The target is nucleoid-associated protein wcw_1424, from Bacteria.

Target sequence: MGKGFQKKKKQARQMQEQFAQLQEQMQNVEAEGQAGNGLVTIKLNGDFEIKSLRIKPDCVDPDDVEGLETLIKAAHKDAMENVRKTMPSMGGGMPDLGSLGFGF

Starting antibody Fv, numbered sequentially along each chain: VH: QVQLVQSGAEVKKPGSSVKVSCKASGYTFSSRRMHWVRQAPGQGLEWIGYIYIGSGDTEYNQKFKDKATITADESTNTAYMELSSLRSEDTAVYYCARLKIDFSYWGQGTLVTVSS VL: DIQMTQSPSTLSASVGDRVTITCSASSSVSAVHWYQQKPGKAPKLLIYTTDLLQSGVPARFSGSGSGTEFTLTISSLQPDDFATYYCHQYKNGLSTFGQGTKVEVK

Predicted starting complex, target first:
């Protein structure tokens, strides 16, 4: 195997390590979103998993289940936006791997 | 799609009564509240009360507790409000409304005029 | 019983003005809704749960507040915005409207 093949193998390993670090960073990111002045609050992590959901009783009405659904969707949208703002190197969209490779 | 269609304008003498109807379509009428709201000429909105369809449970603004009686007929998807012992200050447009946390649906209003 | 008091009762403004309407509750409320009404028409919901715009409502409308004090703001008044505005408290079917604020041409 030539020196070019070993260099490419090392570069591939380095990219795998950088990707693993990014995934760990995304799991550690958390942000909250809310709707209706705090009637519904959702916390998401960098993988957009729901870490908590809080609903104030004042918006829980059996007569108006659709209204609660609207508030939950609005809080989730707000939480999604806030997670994106707090992500390392991701604050305007998904950059090329280059921005992940230099961020230190 | 959602429609609330109210009965026509009424002219009444003091001391009489009137019954306004509100027919709902385009949504499930049962197990929902129907509200009544009035607006006197040049005045603001005043909530009168509601009926919870199916159970028949009602709640009233204390101001209207002895003035208004709210009922419903589930088989015709129609809510009613009866006003008793009418006085000139009861002259107003009366709305039925479906009030929701994220939307509202209103009837066209029914003018009730009380004059001698 | 919660009372909702709006200020001012009448507001004279010109197209392009920033308009602010205040709603005070007699005790703390979780949220306030804002309605627009034009003569001869039923009220129309603009803002629900304090700060969420109803579909089709222009972005020049905004709401804020908490506790007992709430505001409706029109950042640059347009000809279509001359109307009467009501704040509204709604909890478990129980409903209270403010007395209204008429926004009229200066």
């Amino acid at each position: 195997m030539g020196k070019g093949f070993q260099k490419k193998k090392k570069q591939a390993r380095q990219m795998q390590e950088q990707f693993a670090q990014l995934q760990e960073q995304m799991q550690n990111v958390e942000a909250e979103g809310q709707a209706g002045n705090g009637l519904v609050t959702i916390k998401l992590n960098g993988d957009f998993e729901i870490k908590s959901l809080r609903i104030k009783p004042d918006c829980v009405d059996p007569d108006d289940v659709e209204g609660l659904e609207t508030l939950i969707k609005a809080a989730h949208k707000d939480a999604m936006e806030n997670v994106r703002k707090t992500m390392p190197s991701m604050g305007g969209g998904m950059p090329d791997l280059g921005s992940l490779g230099f961020g230190f | 799609q959602v429609q609330l269609v109210q009965s026509g304008a009424e002219v009444k003498k003091p001391g009489s009564s009137v019954k306004v109807s509100c027919k709902a379509s385009g949504y499930t009428f049962s197990s929902r509240r129907m509200h009544w709201v009035r607006q006197a000429p040049g005045q603001g909105l005043e909530w009168i009360g509601y009926i919870y369809i199916g159970s028949g449970d009602t709640e009233y603004n204390q101001k209207f507790k002895d003035k208004a009686t709210i009922t419903a007929d589930e088989s015709t998807n129609t809510a009613y409000m009866e006003l008793s012992s009418l006085r000139s200050e009861d002259t107003a447009v009366y709305y039925c409304a479906r009030l929701k946390i994220d939307f509202s649906y209103w009837g066209q209003g029914t003018l009730v005029t009380v004059s001698s | 019983d919660i009372q909702m008091t709006q200020s001012p009762s009448t507001l004279s403004a010109s197209v392009g003005d920033r308009v602010t309407i205040t709603c005070s509750a007699s005790s703390s409320v979780s949220a306030v809704h804002w309605y627009q009404q034009k003569p001869g028409k039923a009220p129309k919901l603009l803002i629900y749960t304090t700060d969420l715009l109803q579909s089709g409502v222009p972005a020049r409308f905004s709401g804020s507040g908490s506790g007992t004090e709430f505001t409706l703001t029109i950042s640059s008044l347009q000809p279509d915005d001359f109307a009467t505005y009501y704040c509204h408290q709604y909890k478990n079917g129980l409903s209270t409207f403010g007395q209204g604020t008429k926004v009229e041409v200066k």

All structures and binding outcomes described here come from computation, and none has been measured.

## Variant 1: heavy 102 and light 91

In this model, heavy Asp102Asn + light Lys91Gln appears to leave the starting antibody worse at binding. Heavy Asn102 keeps the hydrogen bond to target Thr70 and removes a negative charge beside target Asp64. Light Gln91, however, gives up the salt bridge to target Asp58, and heavy Arg32 loses its bridge to target Glu66. The lost ion pairs may outweigh the relieved repulsion, although neither mutation can be blamed alone. The starting design remains the incumbent.

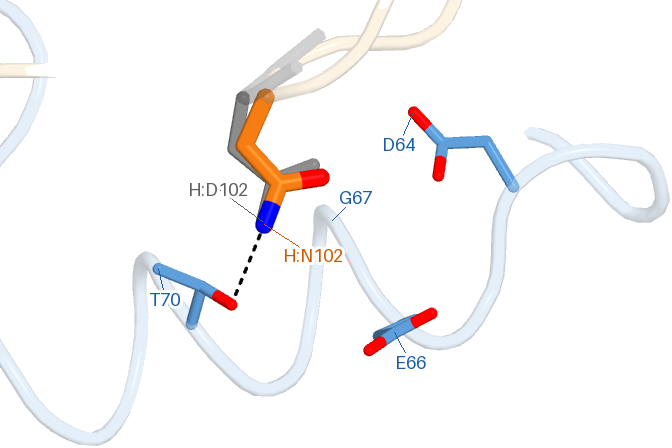
Heavy Asp102Asn, with the old side chain in gray, the new one in orange, and target Asp64, Glu66, Gly67 and Thr70 in blue. Each close-up shows one of several predicted models, with close polar atoms joined by dashes; a bond that most other predictions lack is treated as absent in the text.

## Variant 2: heavy 101 and light 30

Following heavy Ile101Met + light Ser30Tyr, predicted affinity falls far below the incumbent's. Beforehand, heavy Ile101 rests against target Cys59 and Gly67 and makes a backbone hydrogen bond to target Asp64, while light Ser30 hydrogen-bonds to target Asp58. The variant cannot be placed reliably on the target, so its contacts are unknown. A longer or bulkier side chain may fit poorly at either site, and the pair is discarded.

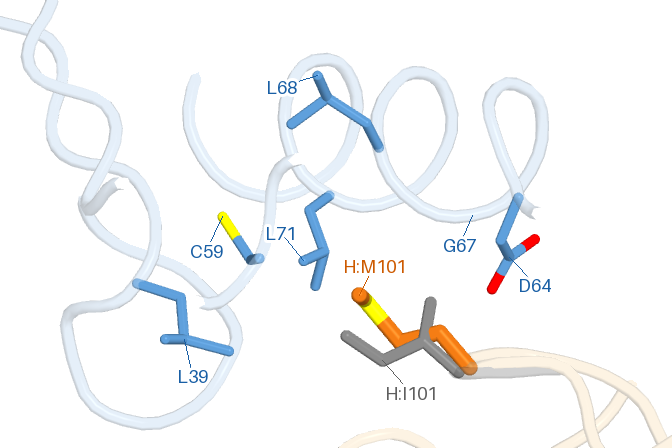
Heavy Ile101Met, shown with target Leu39, Cys59, Asp64, Gly67, Leu68 and Leu71.

## Variant 3: light 51

Relative to the incumbent, light Asp51Asn is predicted to make an equivalent binder. The aspartate only grazes target Gln34, Gly36 and Asn37, and the similarly shaped asparagine grazes the last two. Charge seems to matter little in so loose a contact, and the incumbent stands.

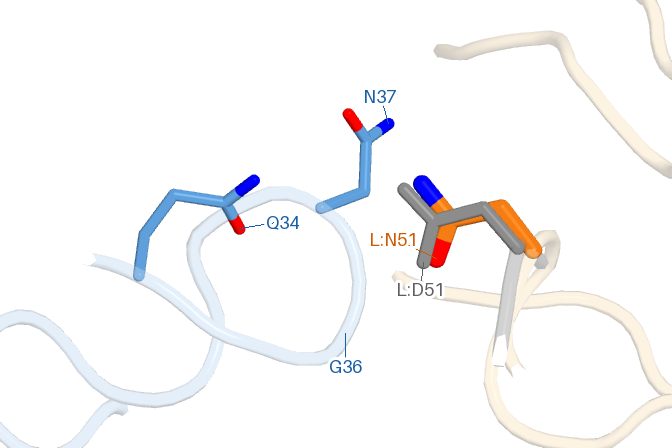
Light Asp51Asn, shown with target Gln34, Gly36 and Asn37.

## Variant 4: heavy 103

With heavy Phe103Arg, binding would probably be improved, according to the model. Neither side chain at this CDR-H3 position makes a lasting contact with the target, so contacts do not explain the gain. Added positive charge may favor approach to an acidic surface, or the loop may settle differently. The variant becomes the incumbent.

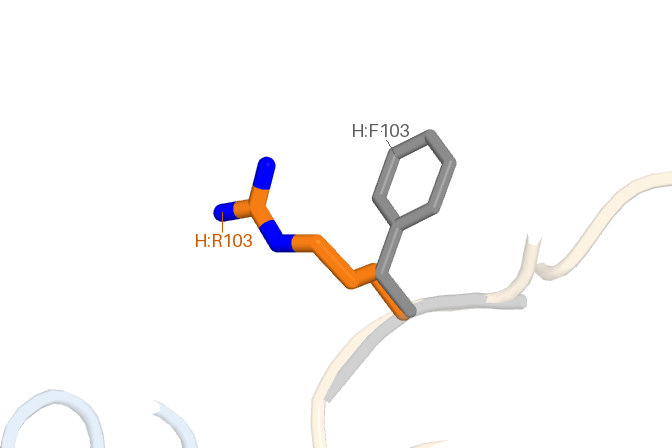
Heavy Phe103Arg, with no target residue near enough to be drawn.

## Variant 5: heavy 100

Under heavy Lys100Gly, modelled binding is essentially unaffected. The CDR-H3 lysine forms salt bridges with target Asp64 and Glu66, whereas glycine retains only a faint contact with that aspartate. Heavy Arg103 now leans against target Glu66 and may compensate. Exposed salt bridges can also be worth little, since water competes for both partners. The incumbent keeps its lysine.

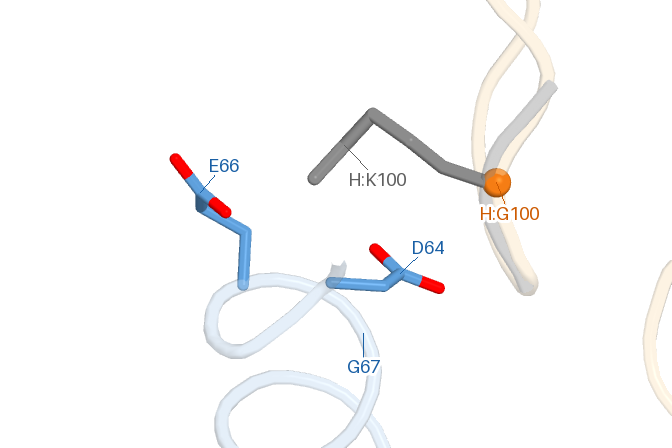
Heavy Lys100Gly, shown with target Asp64, Glu66 and Gly67.

## Variant 6: heavy 100 and light 31

The prediction for heavy Lys100Arg + light Ala31Ser is that binding stays level. Heavy Arg100 preserves the salt bridge to target Asp64 and lies against target Glu66 without bridging to it. In CDR-L1, light Ser31 scarcely reaches target Leu39, just like the alanine. Both exchanges are conservative, which may account for the result, and neither is kept.

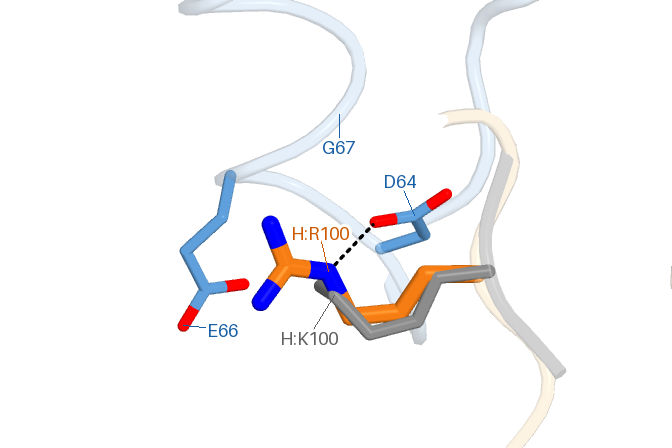
Heavy Lys100Arg, shown with target Asp64, Glu66 and Gly67.

## Variant 7: light 31

In the model, light Ala31Tyr appears to leave the antibody better at binding. Where alanine hardly meets target Leu39, tyrosine settles against it, and light Leu52 gains contact with target Ala35. The ring plausibly covers a nonpolar surface that both alanine and serine are too short to shield from water. This variant is the new incumbent.

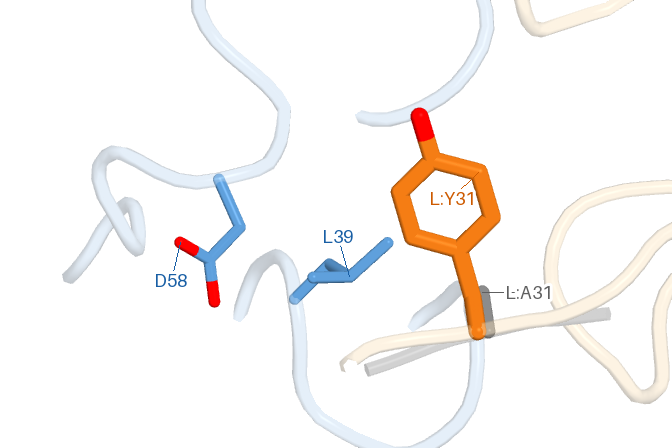
Light Ala31Tyr, shown with target Leu39 and Asp58.

## Variant 8: heavy 52 and 57

After heavy Tyr52Asp + heavy Asp57Ser, computed affinity is maintained at about the incumbent's level. In CDR-H2, heavy Tyr52 lies against target Asp63 and hydrogen-bonds to it, while its replacement puts a like charge nearby. Heavy position 57 has no persistent contact in either form. The contacts alone would suggest a loss, but removing one carboxylate while adding another preserves net charge and may soften the cost. The pair is not adopted.

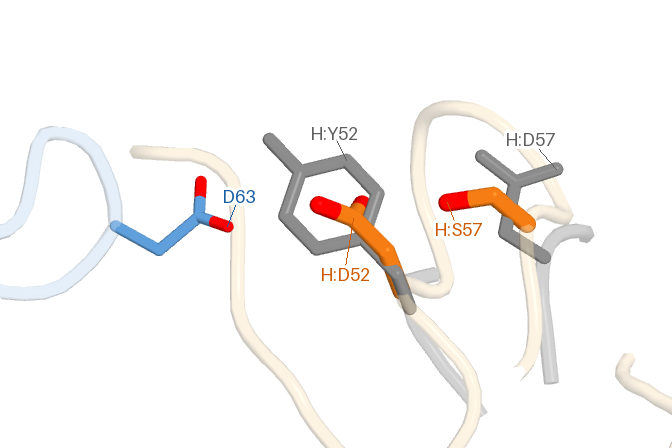
Heavy Tyr52Asp + heavy Asp57Ser, shown with target Asp63.

## Variant 9: light 51 and 92

Compared with the incumbent, light Asp51Asn + light Asn92Arg makes a better predicted binder. Light Asn92, in CDR-L3, has no stable partner, but arginine reaches the backbone of target Pro57 and Val60 with hydrogen bonds and rests against target Asp61. Light Asp51, which in the incumbent hydrogen-bonds to the backbone of target Asn37, gives way to an asparagine that only skims that loop.

The arginine is the likelier source of the gain, since light Asp51Asn alone is neutral in variant 3, though that comparison uses an earlier background. Both mutations are carried forward.

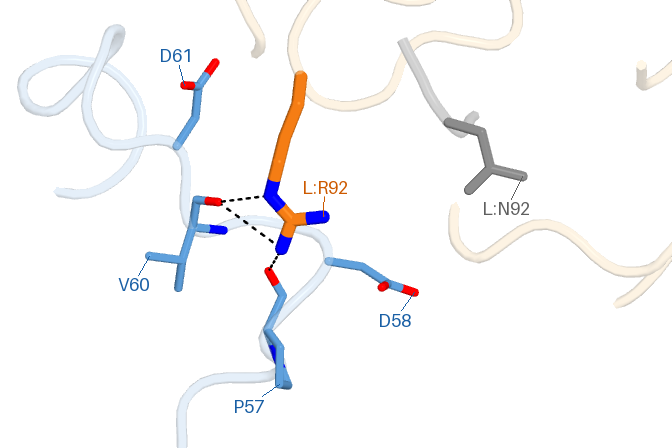
Light Asn92Arg, with the old binder superimposed on the new pose, beside target Pro57, Asp58, Val60 and Asp61.

## Variant 10: heavy 33

If heavy Arg33Asn were made, binding would be expected to suffer. This CDR-H1 arginine forms salt bridges with target Asp61 and Asp63. The short, neutral asparagine merely brushes the former, and heavy Tyr52 also loses its hydrogen bond to the latter. This acidic loop appears to call for both reach and positive charge, so the arginine stays.

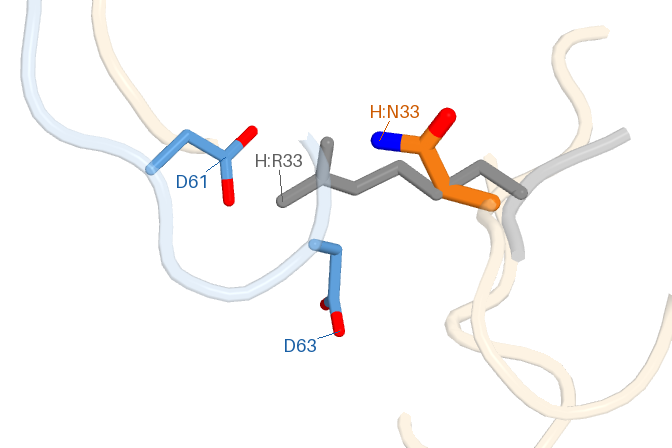
Heavy Arg33Asn, shown with target Asp61 and Asp63.

## Variant 11: light 30 and 92

Under light Ser30Asn + light Arg92Tyr, predicted binding is worse. Light Asn30 reproduces the serine's contacts with target Asp58. Light Tyr92 keeps the hydrogen bond to the target Pro57 backbone and meets target Asp58, but lets go of target Val60 and Asp61. New interactions of heavy Arg33 and Arg98 with target Asp63 evidently do not compensate. Loss of light Arg92 is a plausible cause, though it is not isolated, and the incumbent is retained.

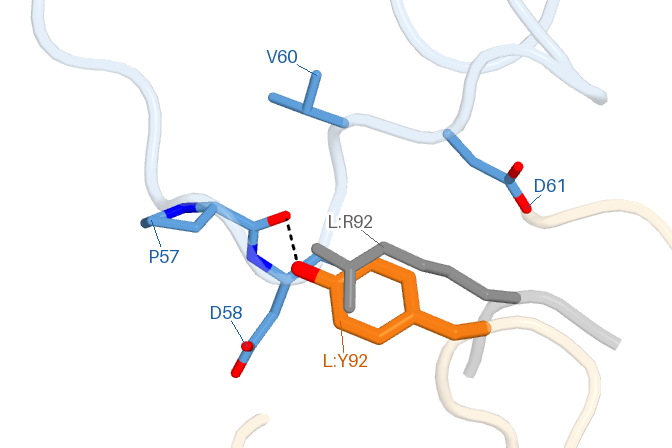
Light Arg92Tyr, shown with target Pro57, Asp58, Val60 and Asp61.

## Variant 12: light 48

For light Tyr48Asn, the computed verdict is that binding is flat. The framework tyrosine sits against target Thr70, whereas asparagine makes only glancing contact with target Leu71 on the same helix. Heavy Ile101 takes over from light Thr49 against that leucine, and light Thr50 meets target Asn37. These shifts may offset the missing ring. The mutation is left out.

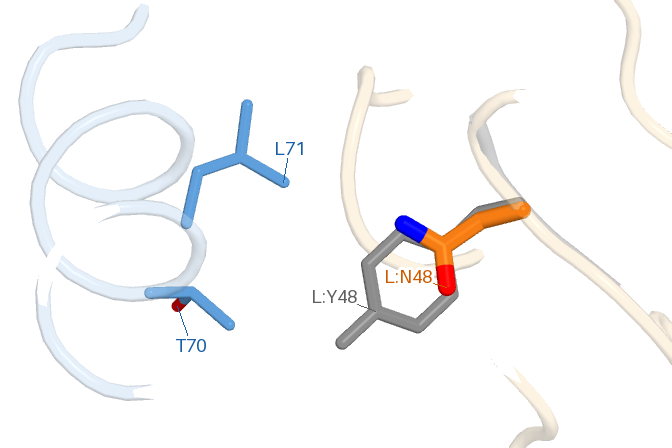
Light Tyr48Asn, shown with target Thr70 and Leu71.

## Variant 13: light 48 again

As modelled, light Tyr48Phe appears to leave the antibody no better or worse at binding. Phenylalanine rests on target Thr70 as tyrosine does, so the hydroxyl seems dispensable. Together with the asparagine result, this suggests a tolerant position. The incumbent is unchanged.

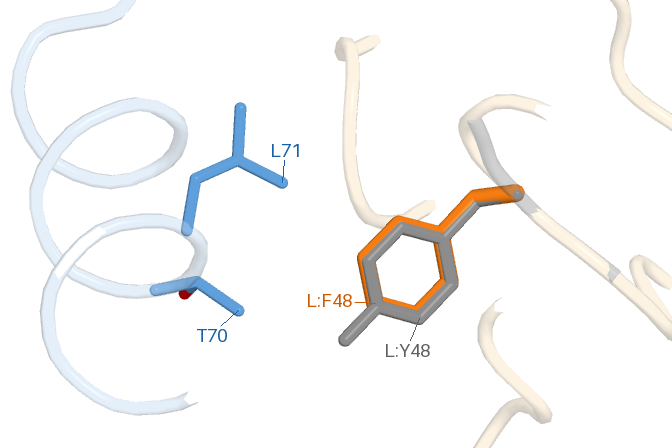
Light Tyr48Phe, shown with target Thr70 and Leu71.

## Variant 14: heavy 33 again

Following heavy Arg33Trp, predicted affinity decreases from that of the incumbent. Despite its size, tryptophan makes only marginal contact with target Asp61 and Asp63, the arginine's ionic partners. Salt bridges from heavy Arg32 to target Glu66 and from light Lys91 to target Asp58 also disappear. A small and a large neutral replacement both fall short, which points to charge as the missing property. Arginine is again retained.

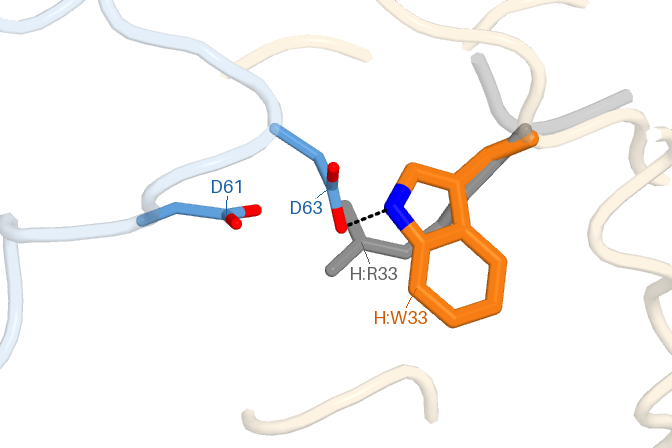
Heavy Arg33Trp, shown with target Asp61 and Asp63.

## Variant 15: light 30

Against the incumbent, light Ser30Ala is computed to give a comparable binder. Alanine stays in contact with target Asp58 but cannot donate the serine's hydrogen bond. Light Lys91 fits less closely against the same aspartate while keeping its salt bridge, which may be why the hydroxyl is little missed. The mutation is not carried forward.

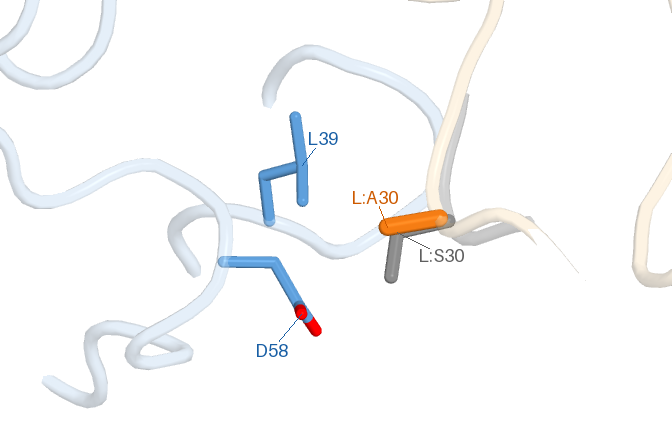
Light Ser30Ala, shown with target Leu39 and Asp58.

## Variant 16: heavy 101

With heavy Ile101Glu, the model indicates that binding would be severely compromised. The backbone hydrogen bond to target Asp64 survives, but the isoleucine's fit against target Cys59 and Gly67 is gone, and the new carboxylate lies close to that of target Asp64. Light Leu52 also parts from target Ala35. Lost nonpolar contact and charge repulsion probably act together, and the variant is rejected.

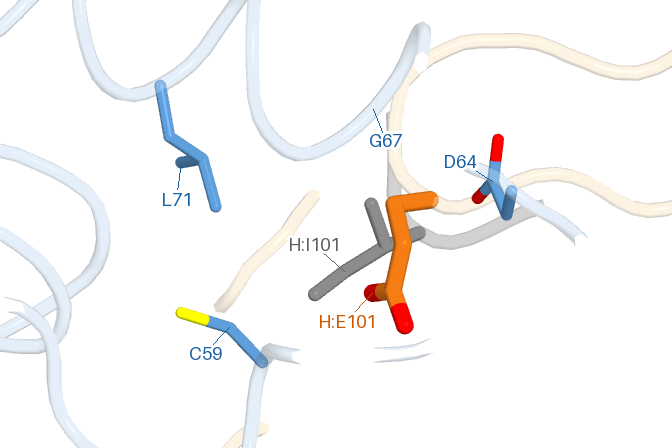
Heavy Ile101Glu, shown with target Cys59, Asp64, Gly67 and Leu71.

## The resulting design

The best design is variant 9, which carries heavy Phe103Arg + light Ala31Tyr + light Asp51Asn + light Asn92Arg. It is predicted to bind far better than the starting antibody, and its interface is modelled with confidence.

Final sequence: VH: QVQLVQSGAEVKKPGSSVKVSCKASGYTFSSRRMHWVRQAPGQGLEWIGYIYIGSGDTEYNQKFKDKATITADESTNTAYMELSSLRSEDTAVYYCARLKIDRSYWGQGTLVTVSS VL: DIQMTQSPSTLSASVGDRVTITCSASSSVSYVHWYQQKPGKAPKLLIYTTNLLQSGVPARFSGSGSGTEFTLTISSLQPDDFATYYCHQYKRGLSTFGQGTKVEVK

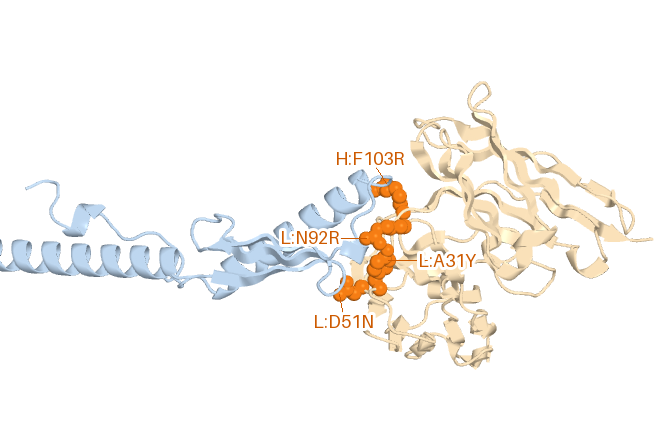
The whole final complex, with the target in pale blue, the binder in pale orange, and side chains that differ from the start as orange spheres.

## What the target asks of a binder

The predictions favor well-placed positive side chains facing the acidic stretch from target Asp58 to Glu66. The clearest case is heavy Arg33, which pairs with target Asp61 and Asp63. Light Lys91 at target Asp58 and light Arg92 along the backbone of target Pro57 and Val60 also look valuable, although the evidence comes from paired mutations. Heavy Arg103 is favored without any steady contact.

They also favor nonpolar contact at heavy 101, where isoleucine fits against target Cys59 and Gly67, and at light 31, where a tyrosine ring reaches target Leu39. By contrast, the charge of heavy Lys100, the ring of light Tyr48 and the hydroxyl of light Ser30 can each be removed with little predicted effect.

The changes to avoid, on these predictions, are a neutral residue at heavy 33, the joint loss of charge at heavy 102 and light 91, and light Ser30Asn + light Arg92Tyr. The costliest are heavy Ile101Met + light Ser30Tyr and a carboxylate at heavy 101, beside target Asp64.